# Designing a minibinder against a Desulfurococcaceae metallopeptidase

The target is a metallopeptidase from Desulfurococcaceae.

Target sequence: MNRKRYFYDNNLEMLLKDVVNTLKDYFPNIKIDNVKVVVCRNCKSKALARIYMLPPVWRFVLGLEPMYVIEVIEKNFSLLTQSEKIKVFIHELLHIPKNFSGGLRPHGKYVNSYLVDKLYKEYVKRKACVT

Starting binder sequence: MFEELIEELEKIAKKYFPDKEVKVKIKEIDEDEIHVYLEVDGEKVFDLIAEKVDGIWAGVADSGLPPENDSPIDIPEELIEEFQNAIFLFLVSQ

Predicted complex (target, then binder):
């Protein structure tokens, strides 16, 4: 029986940082050191990725700043193109409140395909302008 | 088990949408995972997964197929915070 396992991936960590930095004006308050990326091997989830928030009561008791973990579901995420991976990261980042106050913004007004596509097009545009 | 939480969440939502129909739904996937939704006039405006990981409830959102269109209903950030605080306070107290 295969057990669920977490491990780090330097390429995905670098990709997340690149997305945040390239789109800094859309994510101006993200504390990148407080947003971790892990790969989940043998996860049963049907999602491409998930974002975990540190719950408010635990942040209070432990005296912590807001923290997030983006969990990449290896089985599903490994099938994606590079552009699709960037869109997934944009999607997960949109769940983070703009002021980095903690919590998760819901799907709908704040997290939707229109915004993901808009930010992805801007990311591509900005990367093309770098020399 | 979740009837009290649903009533509390609907009360919170009604403060922000007093002239609209509010409905909270909780889907229990298993004893370690629930999905919480808010509908306002039939439009889903809030979703959250609560998942118990090694005895600790965490808030989760997944990247499934996102909705293609914006919701026309603006959900205030204060409502989102109140909802999430109420959900996790309830779950921790169980």
């Amino acid at each position: 029986m295969n057990r669920k396992r977490y491990f780090y991936d330097n390429n995905l960590e670098m990709l997340l940082k690149d997305v945040v930095n390239t789109l800094k004006d859309y994510f101006p308050n993200i504390k990148i050191d407080n947003v971790k990326v892990v790969v989940c091997r043998n996860c049963k989830s049907k999602a491409l990725a998930r974002i975990y928030m540190l719950p408010p009561v635990w942040r209070f008791v432990l005296g912590l700043e807001p923290m997030y973990v983006i969990e990449v579901i290896e089985k599903n995420f490994s099938l994606l193109t590079q552009s699709e991976k960037i869109k997934v990261f944009i999607h997960e980042l949109l769940h983070i409140p703009k002021n980095f106050s903690g919590g998760l913004r819901p799907h709908g007004k704040y997290v939707n395909s229109y915004l993901v596509d808009k930010l992805y097009k801007e990311y591509v545009k900005r990367k093309a302008c770098v020399t | 088990m979740f009837e009290e939480l649903i009533e509390e969440l609907e009360k919170i939502a009604k403060k922000y949408f007093p002239d609209k129909e509010v409905k909270v739904k909780i889907k229990e996937i298993d004893e370690d995972e629930i999905h919480v939704y808010l509908e306002v006039d039939g439009e889903k405006v809030f979703d959250l997964i609560a998942e118990k990981v090694d005895g600790i409830w965490a808030g989760v959102a997944d990247s499934g197929l996102p909705p293609e269109n914006d919701s026309p209903i603006d959900i205030p950030e204060e409502l989102i915070e109140e909802f999430q605080n109420a959900i996790f306070l309830f779950l921790v107290s169980q």

All structures and effects on binding described here are computed by a model, not measured.

## Round 1: Ala61Gln + Asp70Ile

Binder Ala61, on strand 4, pairs its backbone with target Ile51 and rests against target His95, while the binder's loop residue Asp70 hydrogen-bonds to target Asn112. Replacing both is predicted to be neutral, so the starting design remains the baseline. Gln61 additionally reaches target Leu104 and hydrogen-bonds to His107, whereas Ile70 touches Asn112 without the hydrogen bond. The two changes may cancel, or neither may matter much.

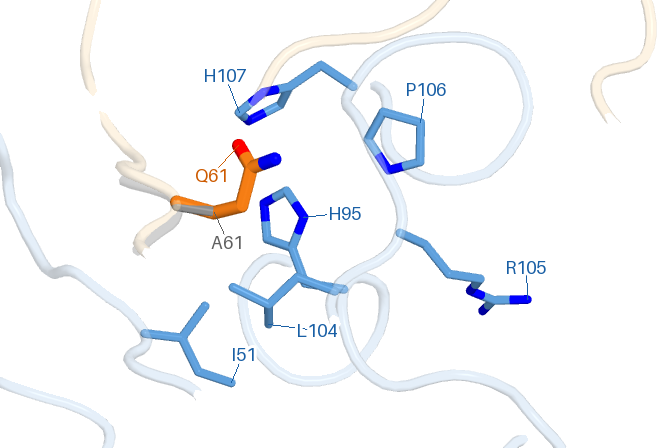
Ala61Gln, with the old side chain in gray, the new one in orange, and target residues including Ile51, His95, Leu104 and His107 in blue. Each close-up shows one of several predicted models, with close polar atoms joined by dashes; the text follows the consensus of the predictions, so the two can differ.

## Round 2: Asp47Glu + Asp70Ile

Binder Asp47, on strand 3, hydrogen-bonds to both the backbone and side chain of target His107, and Asp70 bonds to target Asn112. With both replaced, the design ranks lower and is set aside. Glu47 only grazes target Pro106, and Ile70 lies against target His107 and Gly108. Since Ile70 also appears in the neutral first round, the lost His107 bonds are the likelier cause.

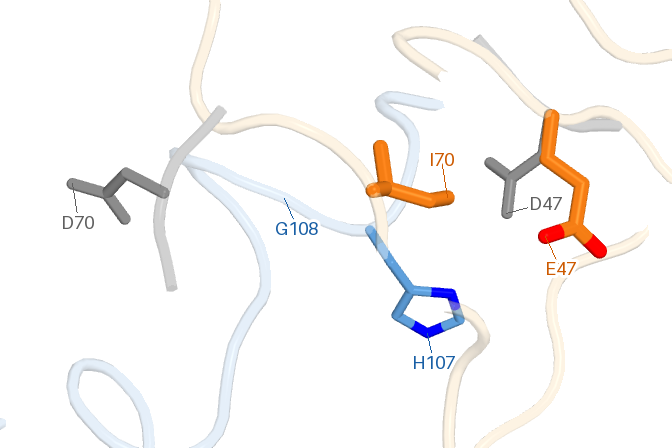
Asp47Glu + Asp70Ile near target His107 and Gly108, with the old binder superimposed on the new pose.

## Round 3: Asp62Glu

On strand 4, binder Asp62 contacts target Ala47 and Arg50, and its backbone hydrogen-bonds to target His91 and His107. The predicted effect of glutamate is positive, and this variant becomes the baseline. Glu62 keeps those contacts and adds a salt bridge to Arg50, probably because the extra methylene brings its carboxylate within reach of the positive charge.

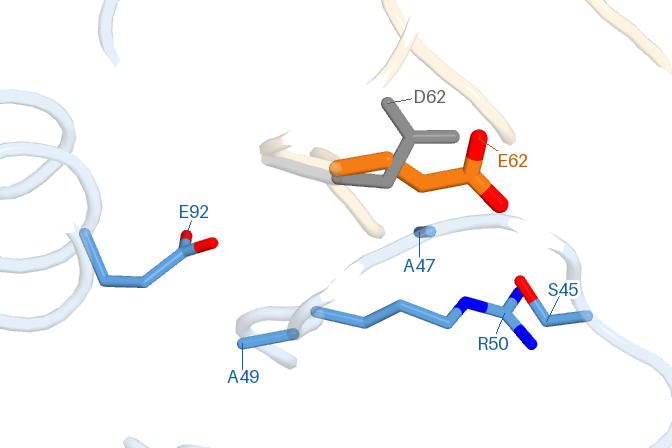
Asp62Glu beside target Ala47, Ala49 and Arg50.

## Round 4: Ile49Val

Binder Ile49, on strand 3, makes only glancing contact with target Arg50. Shortening it to valine is predicted to be deleterious, so isoleucine stays. Val49 has no stable target contact; elsewhere, binder Leu48 loses target Leu104, and binder Phe88 takes over from Ile56 against target Pro55. These small shifts do not clearly explain the result.

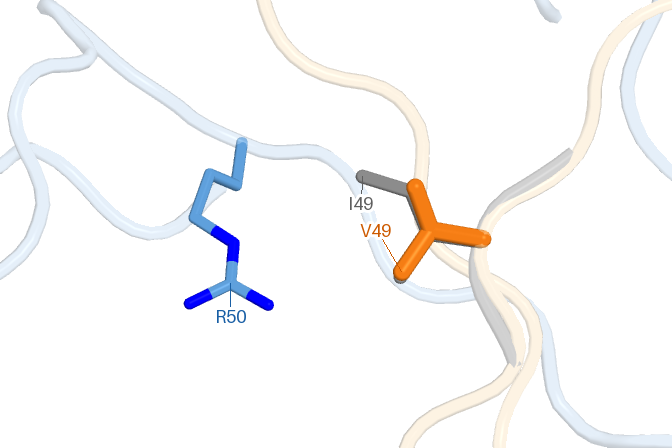
Ile49Val next to target Arg50.

## Round 5: Glu62Ala

Alanine replaces binder Glu62, which lies against target Ala47 and forms the salt bridge with Arg50. The variant ranks far lower, and Glu62 is retained. The model cannot place this binder reliably, so no new contacts can be described. The acidic side chain appears to be an anchor, supplying both charge pairing and packing.

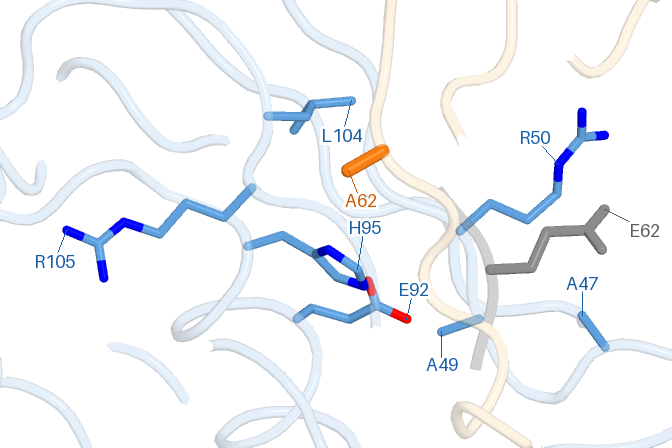
Glu62Ala superimposed on the earlier pose, near target Ala47, Arg50 and Glu92.

## Round 6: Ala61Leu

Leucine replaces binder Ala61, the backbone partner of target Ile51 and neighbor of target His95. The ranking is essentially unchanged, as is the baseline. Leu61 adds contacts with target Leu104 and His107, but binder Leu48 loses Leu104 and binder Glu62 loses its backbone bond to target His91. The site seems to have room for bulk without rewarding it.

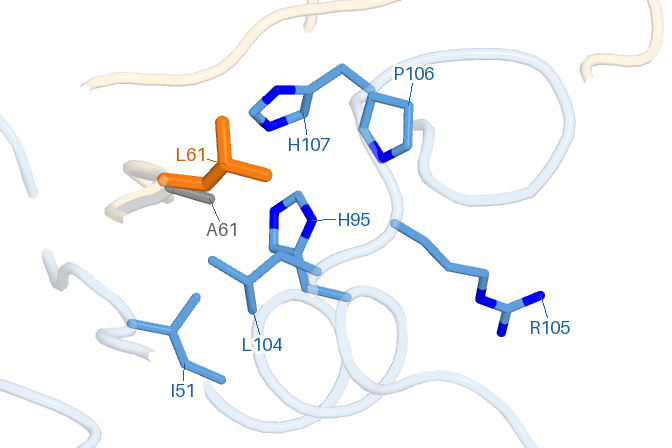
Ala61Leu among target Ile51, His95, Leu104 and His107.

## Round 7: Glu51Lys + Ile56Pro + Ala61Ser

Binder Glu51, on strand 3, forms a salt bridge with target Arg50 and a hydrogen bond with Tyr52. On the binder's strand 4, Ile56 touches target Pro55 and Trp58, and Ala61 meets target Ile51 and His95. The three replacements have a negative predicted effect and are dropped.

Lys51 puts a positive charge near Arg50, Pro56 retains only Trp58, and Ser61 preserves alanine's contacts. Charge repulsion or proline's poor fit in a strand could be responsible, but neither is tested alone.

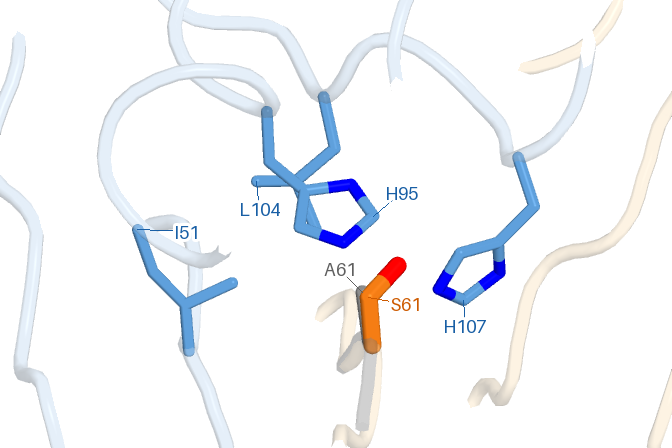
Ala61Ser with target Ile51, His95, Leu104 and His107.

## Round 8: Ser63Ala

Binder Ser63, on strand 4, pairs its backbone with target Leu48 and Ala49 and touches His91, while its hydroxyl bonds to target Ala49 and Glu92. Alanine is predicted to be beneficial and enters the baseline. Ala63 keeps the backbone bonds and fits against both His91 and Glu92. A methyl group may suit this confined spot because the hydroxyl's bonds do not repay the cost of removing it from water.

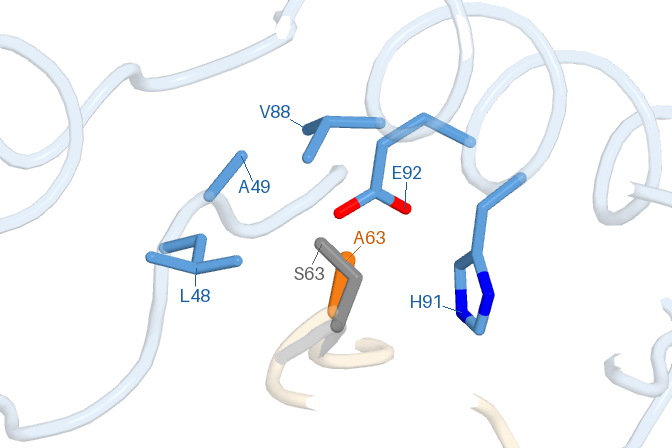
Ser63Ala amid target Leu48, Ala49, Val88, His91 and Glu92.

## Round 9: Glu51Gln + Glu62Arg

Binder Glu51 and Glu62 both form salt bridges with target Arg50. Making the first uncharged and the second positive has a strongly negative predicted effect, and the baseline stands. No dependable model of the complex emerges. Repulsion between Arg62 and Arg50 is plausible, and round 5 suggests that losing Glu62 would be enough by itself.

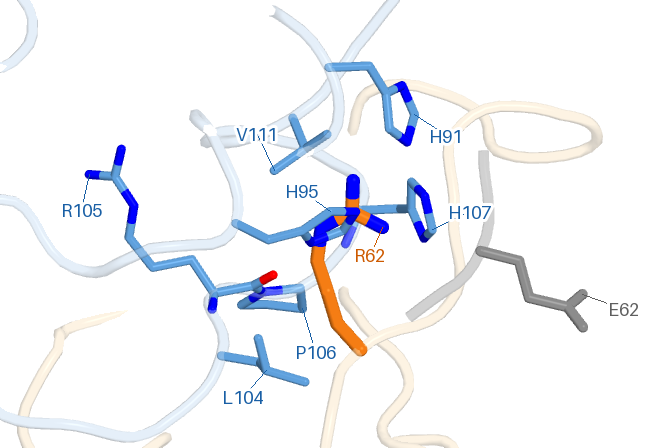
Glu62Arg overlaid on the earlier pose, with target His91, His95, Arg105 and His107.

## Round 10: Val53Ile + Ala58Leu

Binder Val53, on strand 3, just brushes target Tyr52, and Ala58, on strand 4, scarcely reaches target Tyr52, Met53 and Pro55. The variant with both enlarged ranks higher and is carried forward. Ile53 and Leu58 now both press against Tyr52, and Leu58 also meets target Leu54. Fuller burial of this hydrophobic patch is the likely benefit, though the share of each replacement is unknown.

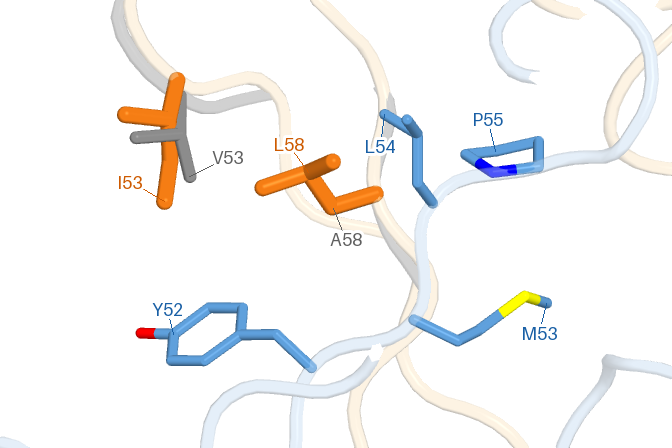
Val53Ile + Ala58Leu beside target Tyr52, Met53, Leu54 and Pro55.

## Round 11: Phe46Trp + Glu62Lys + Ala63Leu

In the binder, Phe46 on strand 3 rests on target Pro106, Glu62 pairs with target Arg50, and Ala63 sits against target His91 and Glu92. The combination is predicted to be strongly deleterious and is discarded. The binder's placement becomes too uncertain to read contacts from. Charge reversal at position 62 could suffice, although crowding by either larger hydrophobic residue may contribute.

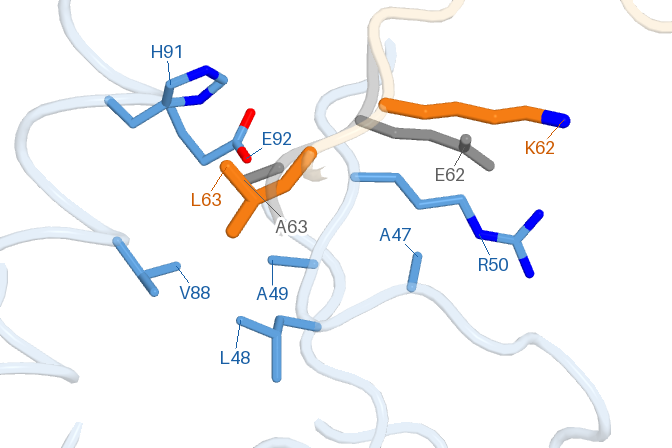
Glu62Lys + Ala63Leu with target Ala47, Arg50, His91 and Glu92.

## Round 12: Gly64Phe + Asp70Pro + Val92Leu

These three binder residues make only marginal contacts in the baseline: loop residue Gly64 with target Lys46 and Leu48, Asp70 with target Asn112 and Ser113, and Val92, on helix 2, with target Val57. The predicted effect is positive, and all three replacements join the baseline.

Phe64 lies against target Lys46 and Ala47, Pro70 against Asn112, and Leu92 against Val57. Binder Leu65 also moves from target Lys46 and Ala47 to Leu48 and Glu84. Added packing and a stiffer loop may both help, but no single replacement can be credited.

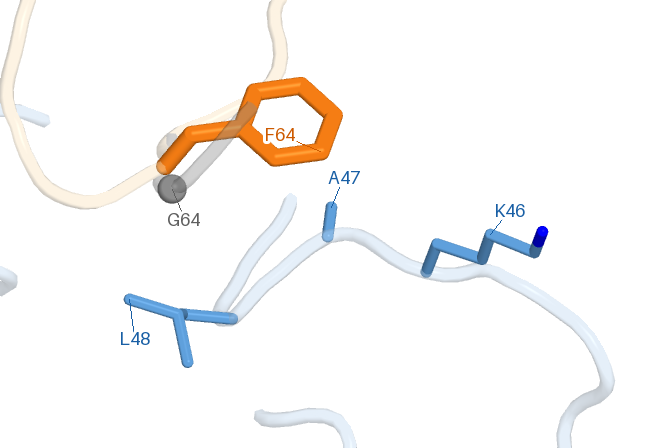
Gly64Phe alongside target Lys46, Ala47 and Leu48.

## Round 13: Ala63Lys

Lysine replaces binder Ala63, which nestles among target Ala49, His91 and Glu92 and pairs with the backbone of Leu48 and Ala49. This design ranks far lower, so alanine stays. Lys63 touches only target Ala47, the position's backbone bonds vanish, and binder Glu62, Leu65 and Pro67 each lose a contact. The long side chain probably cannot fit and displaces the strand's end, despite the nearby negative charge of Glu92.

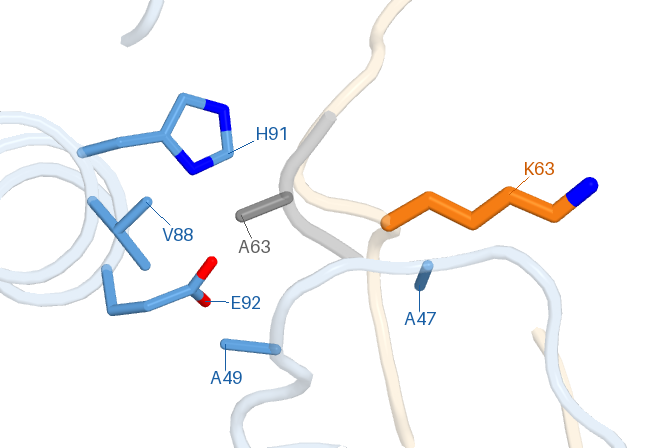
Ala63Lys near target Ala47, Ala49, His91 and Glu92.

## Round 14: Glu51Leu

Binder Glu51, a salt-bridge partner of target Arg50, becomes leucine. The replacement is predicted to be neutral and is not adopted. Leu51 trades the salt bridge for contact with target Tyr52. Either that packing compensates, or this salt bridge contributes much less than the one from binder Glu62.

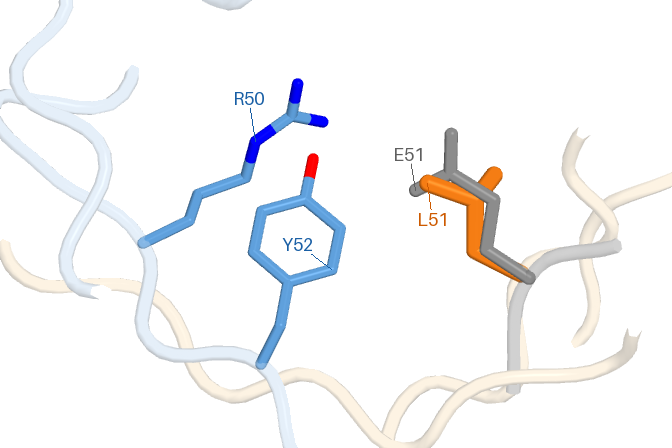
Glu51Leu with target Arg50 and Tyr52.

## Round 15: Ile75Val

The binder's loop residue Ile75 meets target Tyr110 through both a backbone hydrogen bond and side-chain packing. Valine ranks about the same, leaving the baseline as it is. Val75 keeps the hydrogen bond and loses the packing, which suggests that the extra carbon adds little.

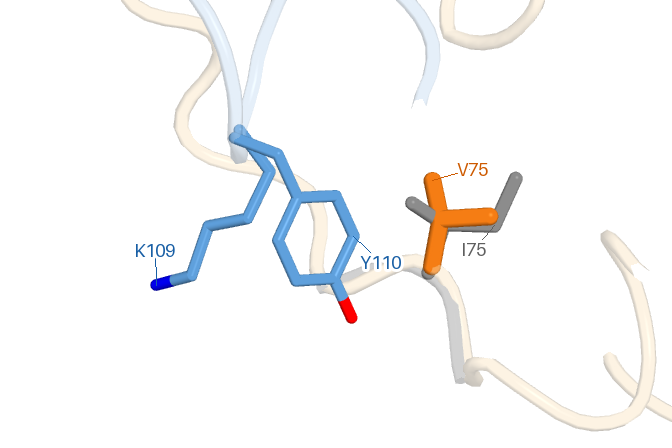
Ile75Val beside target Lys109 and Tyr110.

## Round 16: Ile49Asp + Leu58Val + Glu62Ser

In the binder, Ile49 skims target Arg50, Leu58 covers target Tyr52 and Leu54, and Glu62 holds its salt bridge to Arg50. The predicted effect of replacing all three is strongly negative, and none is kept.

Asp49 finds no lasting partner, Val58 touches Tyr52 and target Pro55, and Ser62 retains only faint contacts. Binder Glu77, Phe88 and Leu92, on helix 2, also lose packing. The loss of Glu62 is the leading suspect, given round 5, though the other replacements may add to it.

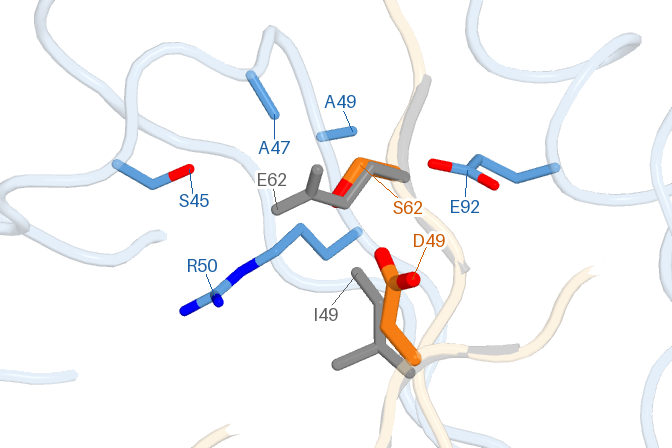
Ile49Asp + Glu62Ser near target Ala47, Ala49, Arg50 and Glu92.

## The final design: Asp62Glu + Ser63Ala + Val53Ile + Ala58Leu + Gly64Phe + Asp70Pro + Val92Leu

The best design overall is the baseline from round 12. It ranks far higher than the starting design, and its interface is predicted with confidence.

Final binder sequence: MFEELIEELEKIAKKYFPDKEVKVKIKEIDEDEIHVYLEVDGEKVFDLIAEKIDGIWLGVAEAFLPPENPSPIDIPEELIEEFQNAIFLFLLSQ

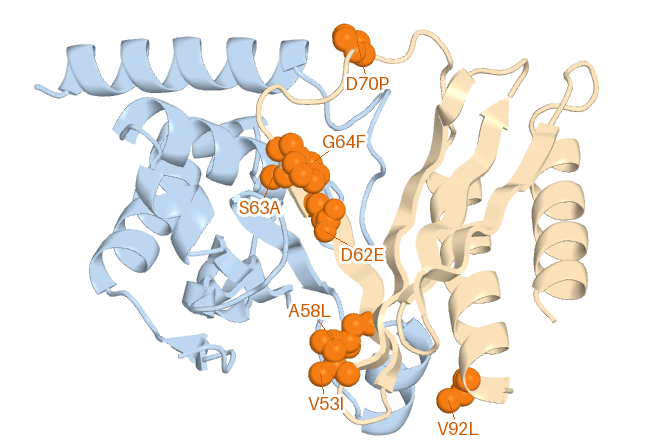
The final complex, with the target in pale blue, the binder in pale orange, and side chains that differ from the start as orange spheres.

## What the predictions favor

The predictions favor a binder strand that pairs with the target backbone between Leu48 and Met53, through binder positions 59, 61 and 63. The clearest side-chain preferences are glutamate at 62, reaching target Arg50, and a small residue at 63, where alanine outranks serine beside target His91 and Glu92. Binder Asp47, bonded to target His107, also seems worth keeping, as does Ile49 for less obvious reasons.

Around this core, the model prefers fuller nonpolar contact: binder Ile53 and Leu58 on target Tyr52, and binder Phe64, Pro70 and Leu92 on target Lys46, Asn112 and Val57, respectively. Each set is supported only as a group. Binder positions 51, 61 and 75 are more permissive, accepting leucine at the first two and valine at the third.

The changes to avoid are, above all, removing or reversing the negative charge at binder position 62 and placing a long side chain at 63. Lysine at 51 and proline at 56 also warrant caution, although they are only tested in combination.